# Shaping a nanobody against an AraC effector-binding domain protein

The surface in question is made mostly of loops, with a few helix and strand residues among them, and it mixes acidic side chains with aromatic and aliphatic ones. It belongs to an AraC effector-binding domain-containing protein from Bacteroides thetaiotaomicron. The binder is a 118-residue nanobody, whose three variable loops are called CDR1, CDR2 and CDR3.

Target sequence: MAGGQFNWYFQATPVSFLSYIGNYDDYVSSIFEENSWDRLYNYALAHNLLPENVEYWGICYDDTDIIDTYKCRFYACMTIKTSIESKLTDEIKCMLLPARQYAVYIHKGSYSQLENFYKVILQNIPRGYNLDEGMILERYPNSPIDTIEAELLTEVLLPIIKLK

Starting nanobody: QVQLQESGGGLVQAGGSLRLSCAASGTDISENGMGWYRQAPGKEREFVATITSKDSTDYADSVKGRFTISRDNAKNTVYLQMNSLKPEDTAVYYCAVPGIVGPGRFYWGQGTQVTVSS

Modelled complex:
């Protein structure tokens, strides 16, 4: 059961990001050398890019056509105060998340439930809209470091376009 | 480099108890969360228990009241006390450092086998 739904005209939002290319099992199952969001935060702090309110975003499906393949290019994203060069270092890059309309679905619970959550929300596109081409965004308002799994929040943003 | 080493698994009769340990290096468990997960043959890995940096705990419904997660920050070690064990608790048990946000870039241990005989 989806926990809350609304439509949102998302404003263009500058982010820095790191990407991982591979299948989902490789992404989640083994020893990782890095904490992507700490690297993004520390870079932004050192270079005066840190916004007043830091937000953490993910892009797991960079094209809506590939959702059911379970293979994705994950982008770990953090908001920055301004968009500058598209390439900040060899690995950390910058982009502008484009302005557009999304259907927003709020998930409360373990991240392990998200694949099933996607199946539910894709059957529940708002009346009067279709799923559009584009990136699917996830926003993480809280962290498993200090929040139990039952209280974890994930906002999933599906790109939508109004029917005629 | 983060390393996690589980121990304490084994064979136990139904109704018995085991205590699992997970020793961590390369990360400070007092500043991160820790969790226990399990995987039975042919099944998906499932959540068992977690403890946050603020000592909040949570448990899967199937283990509530029987399992207790705790930690010793001085030893950088997390524990899972498993009481009233059932054959359906049979699995490889893994400890993990949860991702900072989002679905998972976790560090996982190698796992320890728990087998509960009927």
């Amino acid at each position: 059961m989806a926990g809350g739904q609304f439509n949102w005209y998302f404003q263009a939002t500058p982010v820095s990001f790191l990407s991982y290319i591979g299948n989902y099992d490789d992404y989640v199952s083994s020893i990782f050398e890095e904490n992507s969001w700490d690297r993004l935060y520390n870079y932004a702090l050192a270079h005066n890019l840190l916004p007043e309110n830091v937000e953490y975003w993910g892009i797991c499906y960079d094209d809506t056509d590939i959702i059911d393949t379970y293979k994705c290019r994950f982008y770990a994203c953090m908001t920055i105060k301004t968009s500058i060069e598209s390439k900040l270092t060899d690995e950390i890059k910058c982009m502008l998340l484009p302005a557009r309309q999304y259907a927003v679905y709020i998930h409360k619970g373990s991240y392990s439930q998200l694949e099933n959550f996607y199946k539910v929300i894709l059957q529940n596109i708002p009346r009067g809209y279709n799923l559009d081409e584009g990136m699917i965004l996830e926003r993480y308002p809280n962290s498993p470091i200090d929040t139990i799994e039952a209280e974890l929040l994930t906002e999933v943003l599906l790109p939508i376009i109004k029917l005629k | 480099q983060v390393q996690l080493q589980e121990s304490g698994g084994g064979l136990v009769q139904a109704g018995g108890s085991l205590r699992l340990s997970c020793a961590a290096s390369g990360t400070d468990i007092s500043e991160n969360g820790m969790g226990w997960y399990r995987q039975a043959p042919g099944k998906e890995r499932e959540f068992v228990a977690t403890i946050t940096s603020k000592d909040s705990t949570d448990y899967a419904d199937s283990v509530k009241g029987r399992f207790t997660i705790s930690r010793d920050n001085a030893k950088n070690t997390v524990y899972l006390q498993m009481n009233s064990l059932k054959p359906e608790d049979t699995a490889v048990y893994y400890c993990a450092v949860p991702g900072i946000v989002g679905p998972g870039r976790f560090y996982w241990g190698q796992g320890t086998q728990v087998t509960v005989s009927s």

Every structure and every effect on binding here is computed, not measured. Nanobody residues are numbered sequentially, without an antibody scheme. Each round alters the parent, meaning the best design so far, and is compared with it.

## Round 1: Ser53Arg, Lys54Leu and Gly104Arg

Two changes fall in CDR2 and one in CDR3. The starting nanobody has no reliable placement on the target, so the old residues have no contacts to assign. Predicted affinity following these changes turns out lower. The variant cannot be placed either, which leaves the drop unexplained.

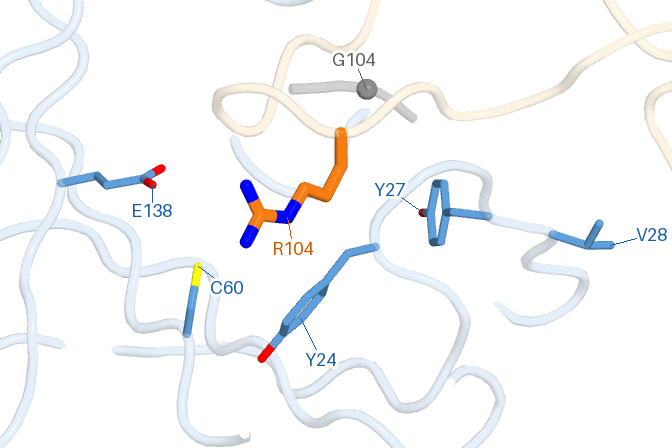
Gly104Arg near target Tyr24, Tyr27, Val28 and Glu138, with the old residue gray, the new one orange and the target's residues blue. Throughout, dashed lines are the polar contacts of just the one model drawn; a bond that most other predictions lack is treated as absent in the text.

## Round 2: Pro103Leu

Leucine replaces a rigid CDR3 proline in the starting design, whose contacts are still unknown. What this does is reduce predicted binding. No trustworthy complex emerges to show why, and the parent stays.

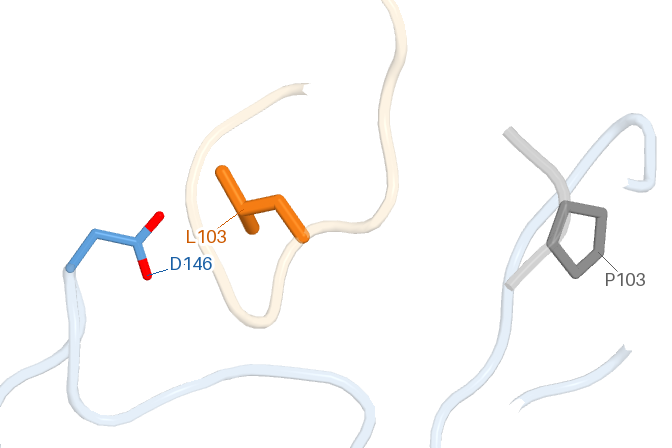
Pro103Leu near target Asp146, with the parent overlaid on the variant's pose.

## Round 3: Asn32Asp

In CDR1, an asparagine with no assignable partner becomes its negatively charged counterpart. The predicted binding outlook is positive, and Asp32 is carried forward.

The nanobody now has a credible pose, although Asp32 only grazes target Ile145. So light a contact does not explain the gain, which may come indirectly through loop shape.

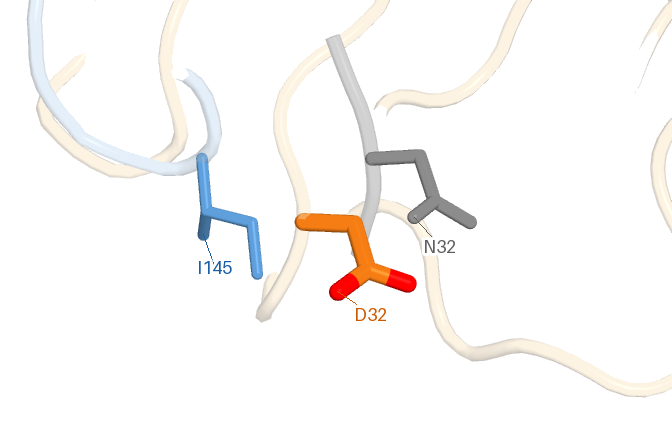
Asn32Asp beside target Ile145.

## Round 4: Gly99Arg

Gly99, in CDR3, brushes target Asn35, Asp38, Ser143, Pro144 and Ile145. Arginine here pushes predicted binding sharply downward. The pose becomes uncertain, perhaps because this version of the loop cannot accommodate a long side chain.

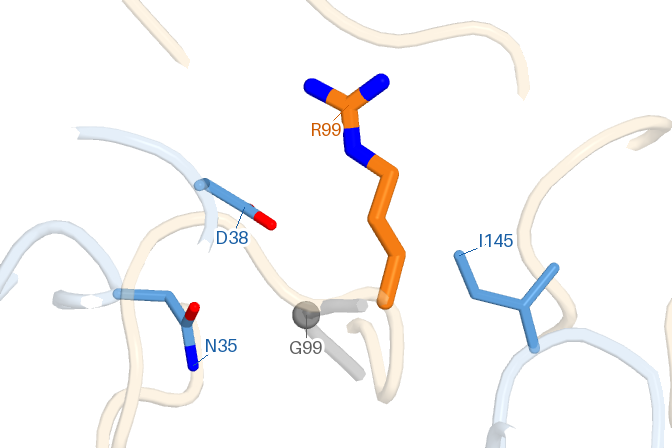
Gly99Arg overlaid on the parent's pose, near target Asn35, Asp38 and Ile145.

## Round 5: Thr52Ser, Lys54Leu and Arg105Asp

In CDR2, Thr52 rests against target Asp146, Thr147 and Ile148, and Lys54 against Asp146. In CDR3, Arg105 lies on target Tyr27, Asn35 and Trp37, with a backbone hydrogen bond to Asn35. Computed affinity after the three changes turns out far lower.

No dependable pose remains. Losing two positive charges and adding a negative one may suit this acidic surface poorly, but no single change can be blamed.

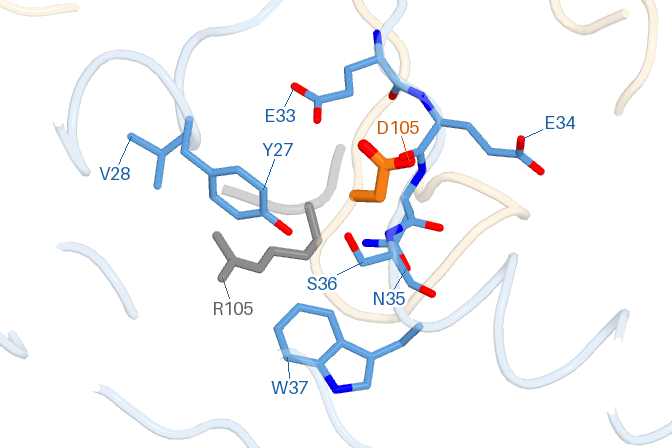
Arg105Asp overlaid on the parent's pose, near target Tyr27, Asn35 and Trp37.

## Round 6: Ser56Pro

The nanobody's Ser56, in CDR2, makes only glancing contact with target Ile148. What proline does is greatly reduce modelled binding. The variant has no clear placement. Proline restricts the backbone and removes an amide hydrogen, so it may distort CDR2.

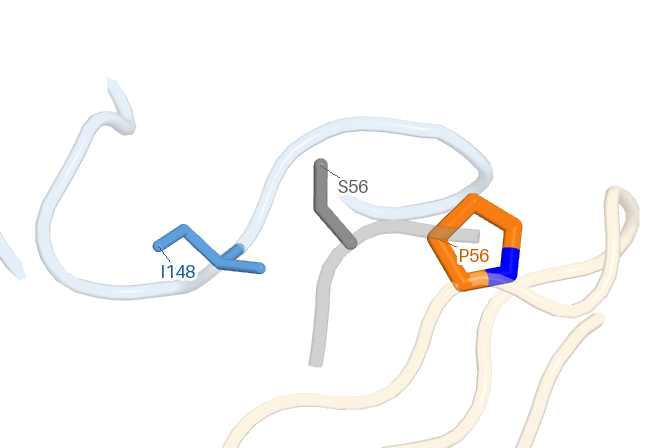
Ser56Pro beside target Ile148.

## Round 7: Asp32Gly, Ser53Leu and Arg105Lys

Asp32 grazes target Ile145, while Ser53 hydrogen-bonds to that residue's backbone through both its own backbone and its hydroxyl. Arg105 still lies on target Tyr27, Asn35 and Trp37. The predicted binding outlook for the trio is strongly negative.

The complex is no longer well defined. Leucine cannot replace serine's side-chain hydrogen bond, though either of the other changes could matter as much.

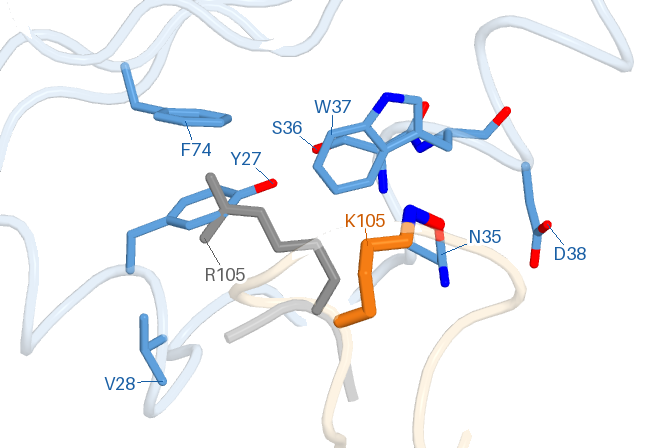
Arg105Lys among target Tyr27, Asn35, Trp37 and Asp38.

## Round 8: Asp32Leu

This change puts a hydrophobic side chain where Asp32 skims target Ile145. Basically, it drives expected binding steeply downward. No reliable pose survives. Aspartate outperforms both asparagine and leucine here, so its charge may matter, although the contacts do not show how.

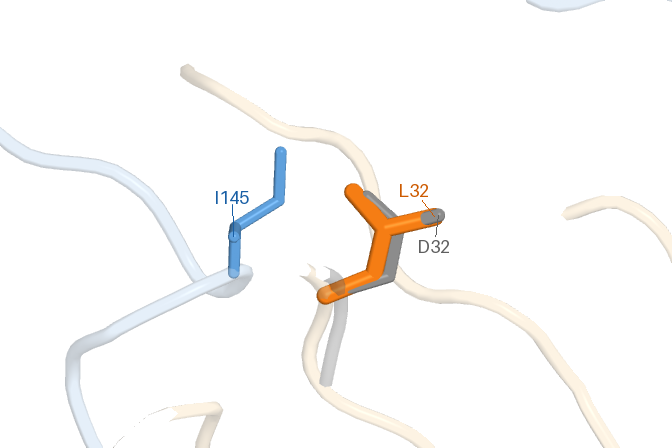
Asp32Leu overlaid on the parent's pose, beside target Ile145.

## Round 9: Gly104Arg

Gly104, in CDR3, lightly touches target Tyr27 and Val28. Predicted affinity with arginine there turns out much lower. The nanobody loses its defined placement, which suggests that this turn needs glycine's small size or backbone freedom. The parent still carries only Asn32Asp.

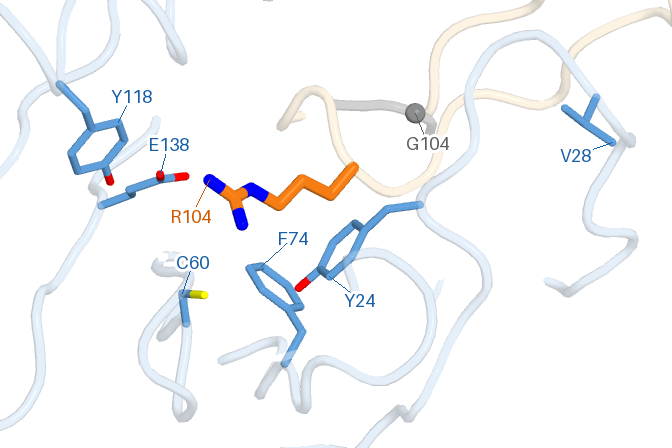
Gly104Arg among target Tyr24, Val28, Phe74 and Glu138.

## Round 10: Phe106Lys

Phe106, late in CDR3, just reaches target Pro144. What lysine does is boost predicted binding by a large margin, and it joins the parent.

Lys106 lies against target Asp38 and forms a salt bridge with it. Trading a little-used ring for a complementary charge probably drives the gain. Elsewhere, the backbones of Gly104 and Arg105 make new hydrogen bonds to target Asn35. Some contacts also go: nanobody Tyr37 loses its hydrogen bond to target Glu149, and Pro103 and Arg105 no longer press on target Tyr140 and Tyr27, respectively.

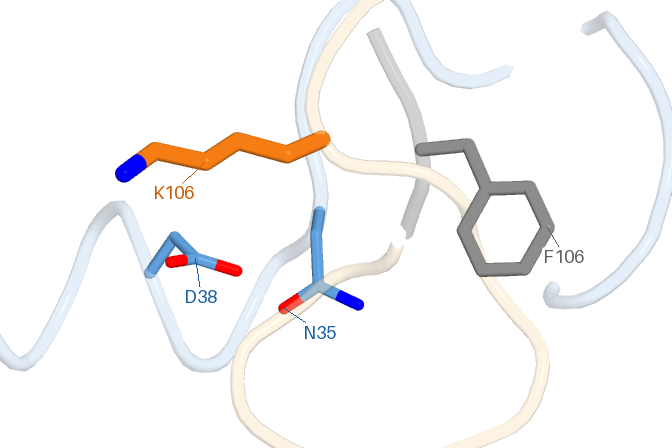
Phe106Lys near target Asn35 and Asp38, with the earlier binder overlaid on the variant's pose.

## Round 11: Gly99Arg

With Lys106 in place, Gly99 still brushes target Asn35, Asp38 and Ser143 through Ile145. The computed binding outlook for arginine is strongly negative.

The pose shifts, and Arg99 makes only faint contacts, even with the acidic target Asp38. The backbones of Val101 and Gly104 lose their hydrogen bonds to target Asn35, and Pro103 loses its packing against target Val28. Arginine seems to displace the loop while offering little in return.

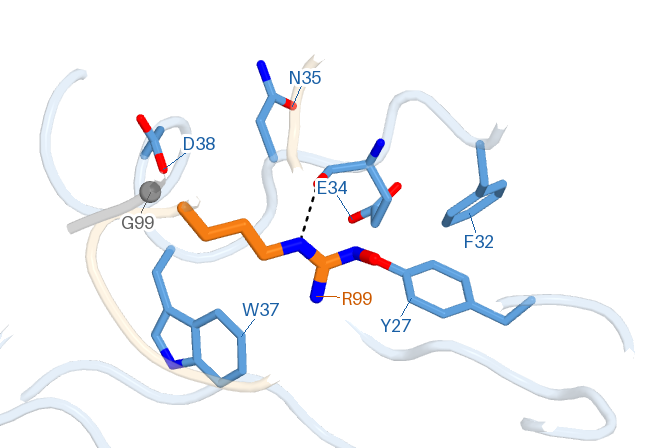
Gly99Arg among target Phe32, Asn35, Trp37 and Asp38.

## Round 12: Gly99Arg, Pro103Leu and Arg105Ala

In the parent, Gly99 has the same light contacts, Pro103 sits against target Val28 and Tyr111, and Arg105 shares a backbone-to-backbone hydrogen bond with target Asn35. Together, the changes push predicted binding upward, and all three are kept.

Arg99 now hydrogen-bonds to target Asn35 and to the backbone of Ser30, Ile31 and Glu33, also resting on Glu33. Leu103 bonds backbone to backbone with target Val28 and packs against Ser29, Tyr111 and Glu149. Ala105 only grazes target Asn35. Backbone hydrogen bonds are lost from Val101 and Gly104 to target Asn35, and from Gly102 to target Tyr111.

Gly99Arg and Pro103Leu each fare poorly alone in earlier parents. Removing the proline, the bulky Arg105 or both may let CDR3 rearrange so that Arg99 can donate hydrogen bonds to backbone carbonyls. The credit belongs to the combination.

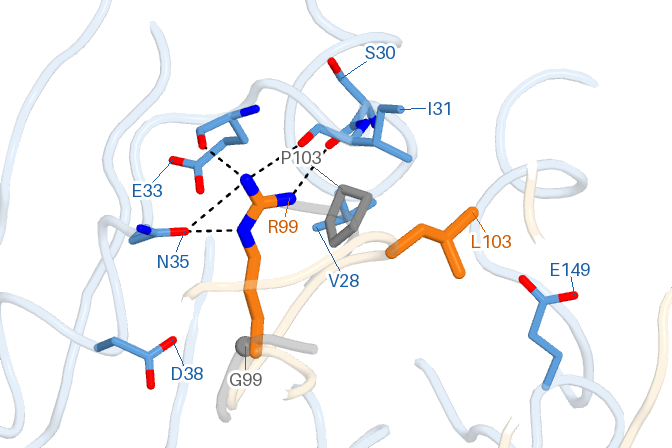
Pro103Leu and Gly99Arg with target Val28, Ser30, Ile31, Glu33, Asn35 and Glu149.

## Round 13: Gly102Trp

Gly102, in the middle of CDR3, skims target Val28, Tyr111 and Pro144. Modelled affinity following the change turns out far lower. The variant cannot be placed with confidence, plausibly because the indole ring is too large for this spot.

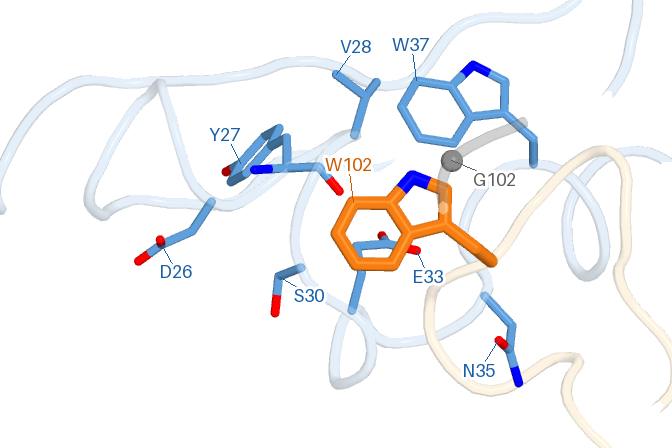
Gly102Trp overlaid on the parent's pose, near target Tyr27, Val28, Asn35 and Trp37.

## Round 14: Gly102Ser, Leu103Met and Lys106Phe

Gly102 and Leu103 both sit by target Val28 and Tyr111, and Lys106 pairs with target Asp38. What these changes do is cut predicted binding severely.

The pose is again uncertain. Phenylalanine cannot form the salt bridge, a likely cost given round 10, but the serine and methionine are not tested separately.

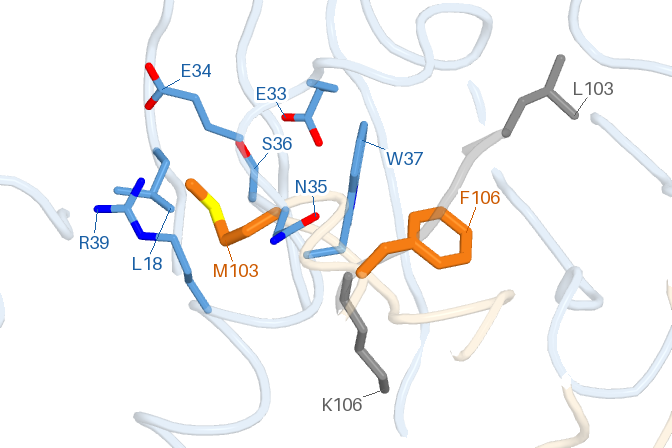
Leu103Met and Lys106Phe overlaid on the parent's pose, near target Glu33, Asn35, Trp37 and Arg39.

## Round 15: Gly102Pro

Proline replaces the flexible glycine beside target Val28, Tyr111 and Pro144. This sends expected binding sharply downward, and no convincing pose remains. Every variant lacking Gly102 fares badly, so the loop may need a tight fit or a backbone shape that glycine allows best.

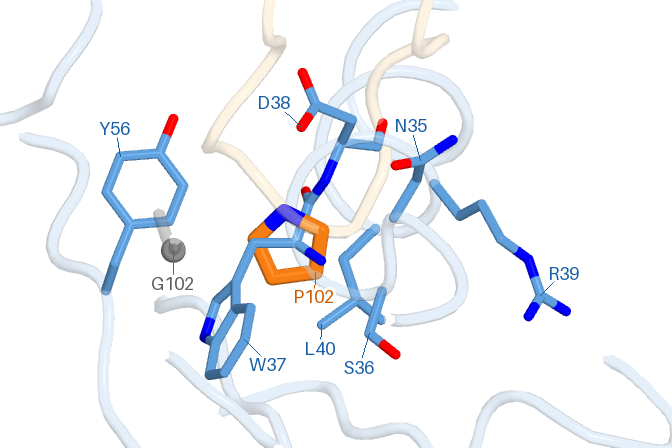
Gly102Pro overlaid on the parent's pose, near target Asn35, Trp37, Asp38 and Tyr56.

## What this target wants from a binder

The best design comes from round 12 and carries Asn32Asp, Gly99Arg, Pro103Leu, Arg105Ala and Phe106Lys. It is predicted to bind far better than the start, with a confidently modelled interface.

Final nanobody: QVQLQESGGGLVQAGGSLRLSCAASGTDISEDGMGWYRQAPGKEREFVATITSKDSTDYADSVKGRFTISRDNAKNTVYLQMNSLKPEDTAVYYCAVPRIVGLGAKYWGQGTQVTVSS

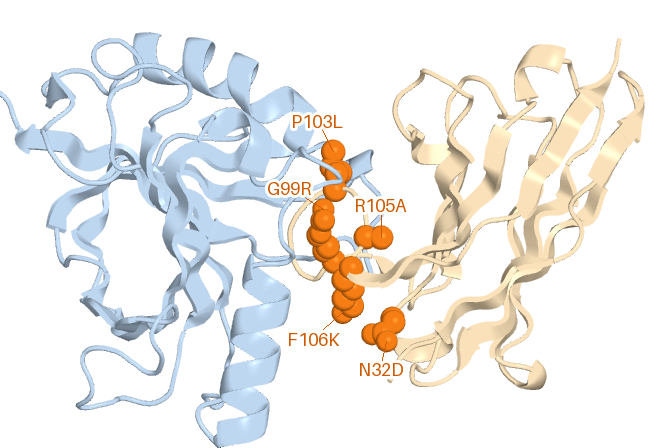
The whole final complex, with the target pale blue, the binder pale orange and the side chains that differ from the start as orange spheres.

The predictions favor an interface led by CDR3, with positive charges flanking a hydrophobic middle. Lys106 pairs with target Asp38. Arg99 bonds to the backbone of the target loop from Ser30 to Glu33, but is favored only in the company of Leu103 and Ala105. Between the charges, aliphatic side chains meet the target's aromatic rings: Ile100 against target Tyr41 and Tyr56, Val101 against target Trp37, Tyr56 and Tyr140, and Leu103 against target Tyr111.

CDR2 holds the target loop from Ile145 to Ile148 with polar residues. Thr52 supplies packing, Ser53 bonds to the target backbone, and Lys54 forms a salt bridge with target Asp146, though none of them is varied alone. In CDR1, the predictions prefer aspartate at position 32 despite its faint contact.

They disfavor proline at nanobody position 56, arginine at 104, and a bulky or rigid residue at 102. On this surface, a residue that hardly touches the target is not necessarily free to change.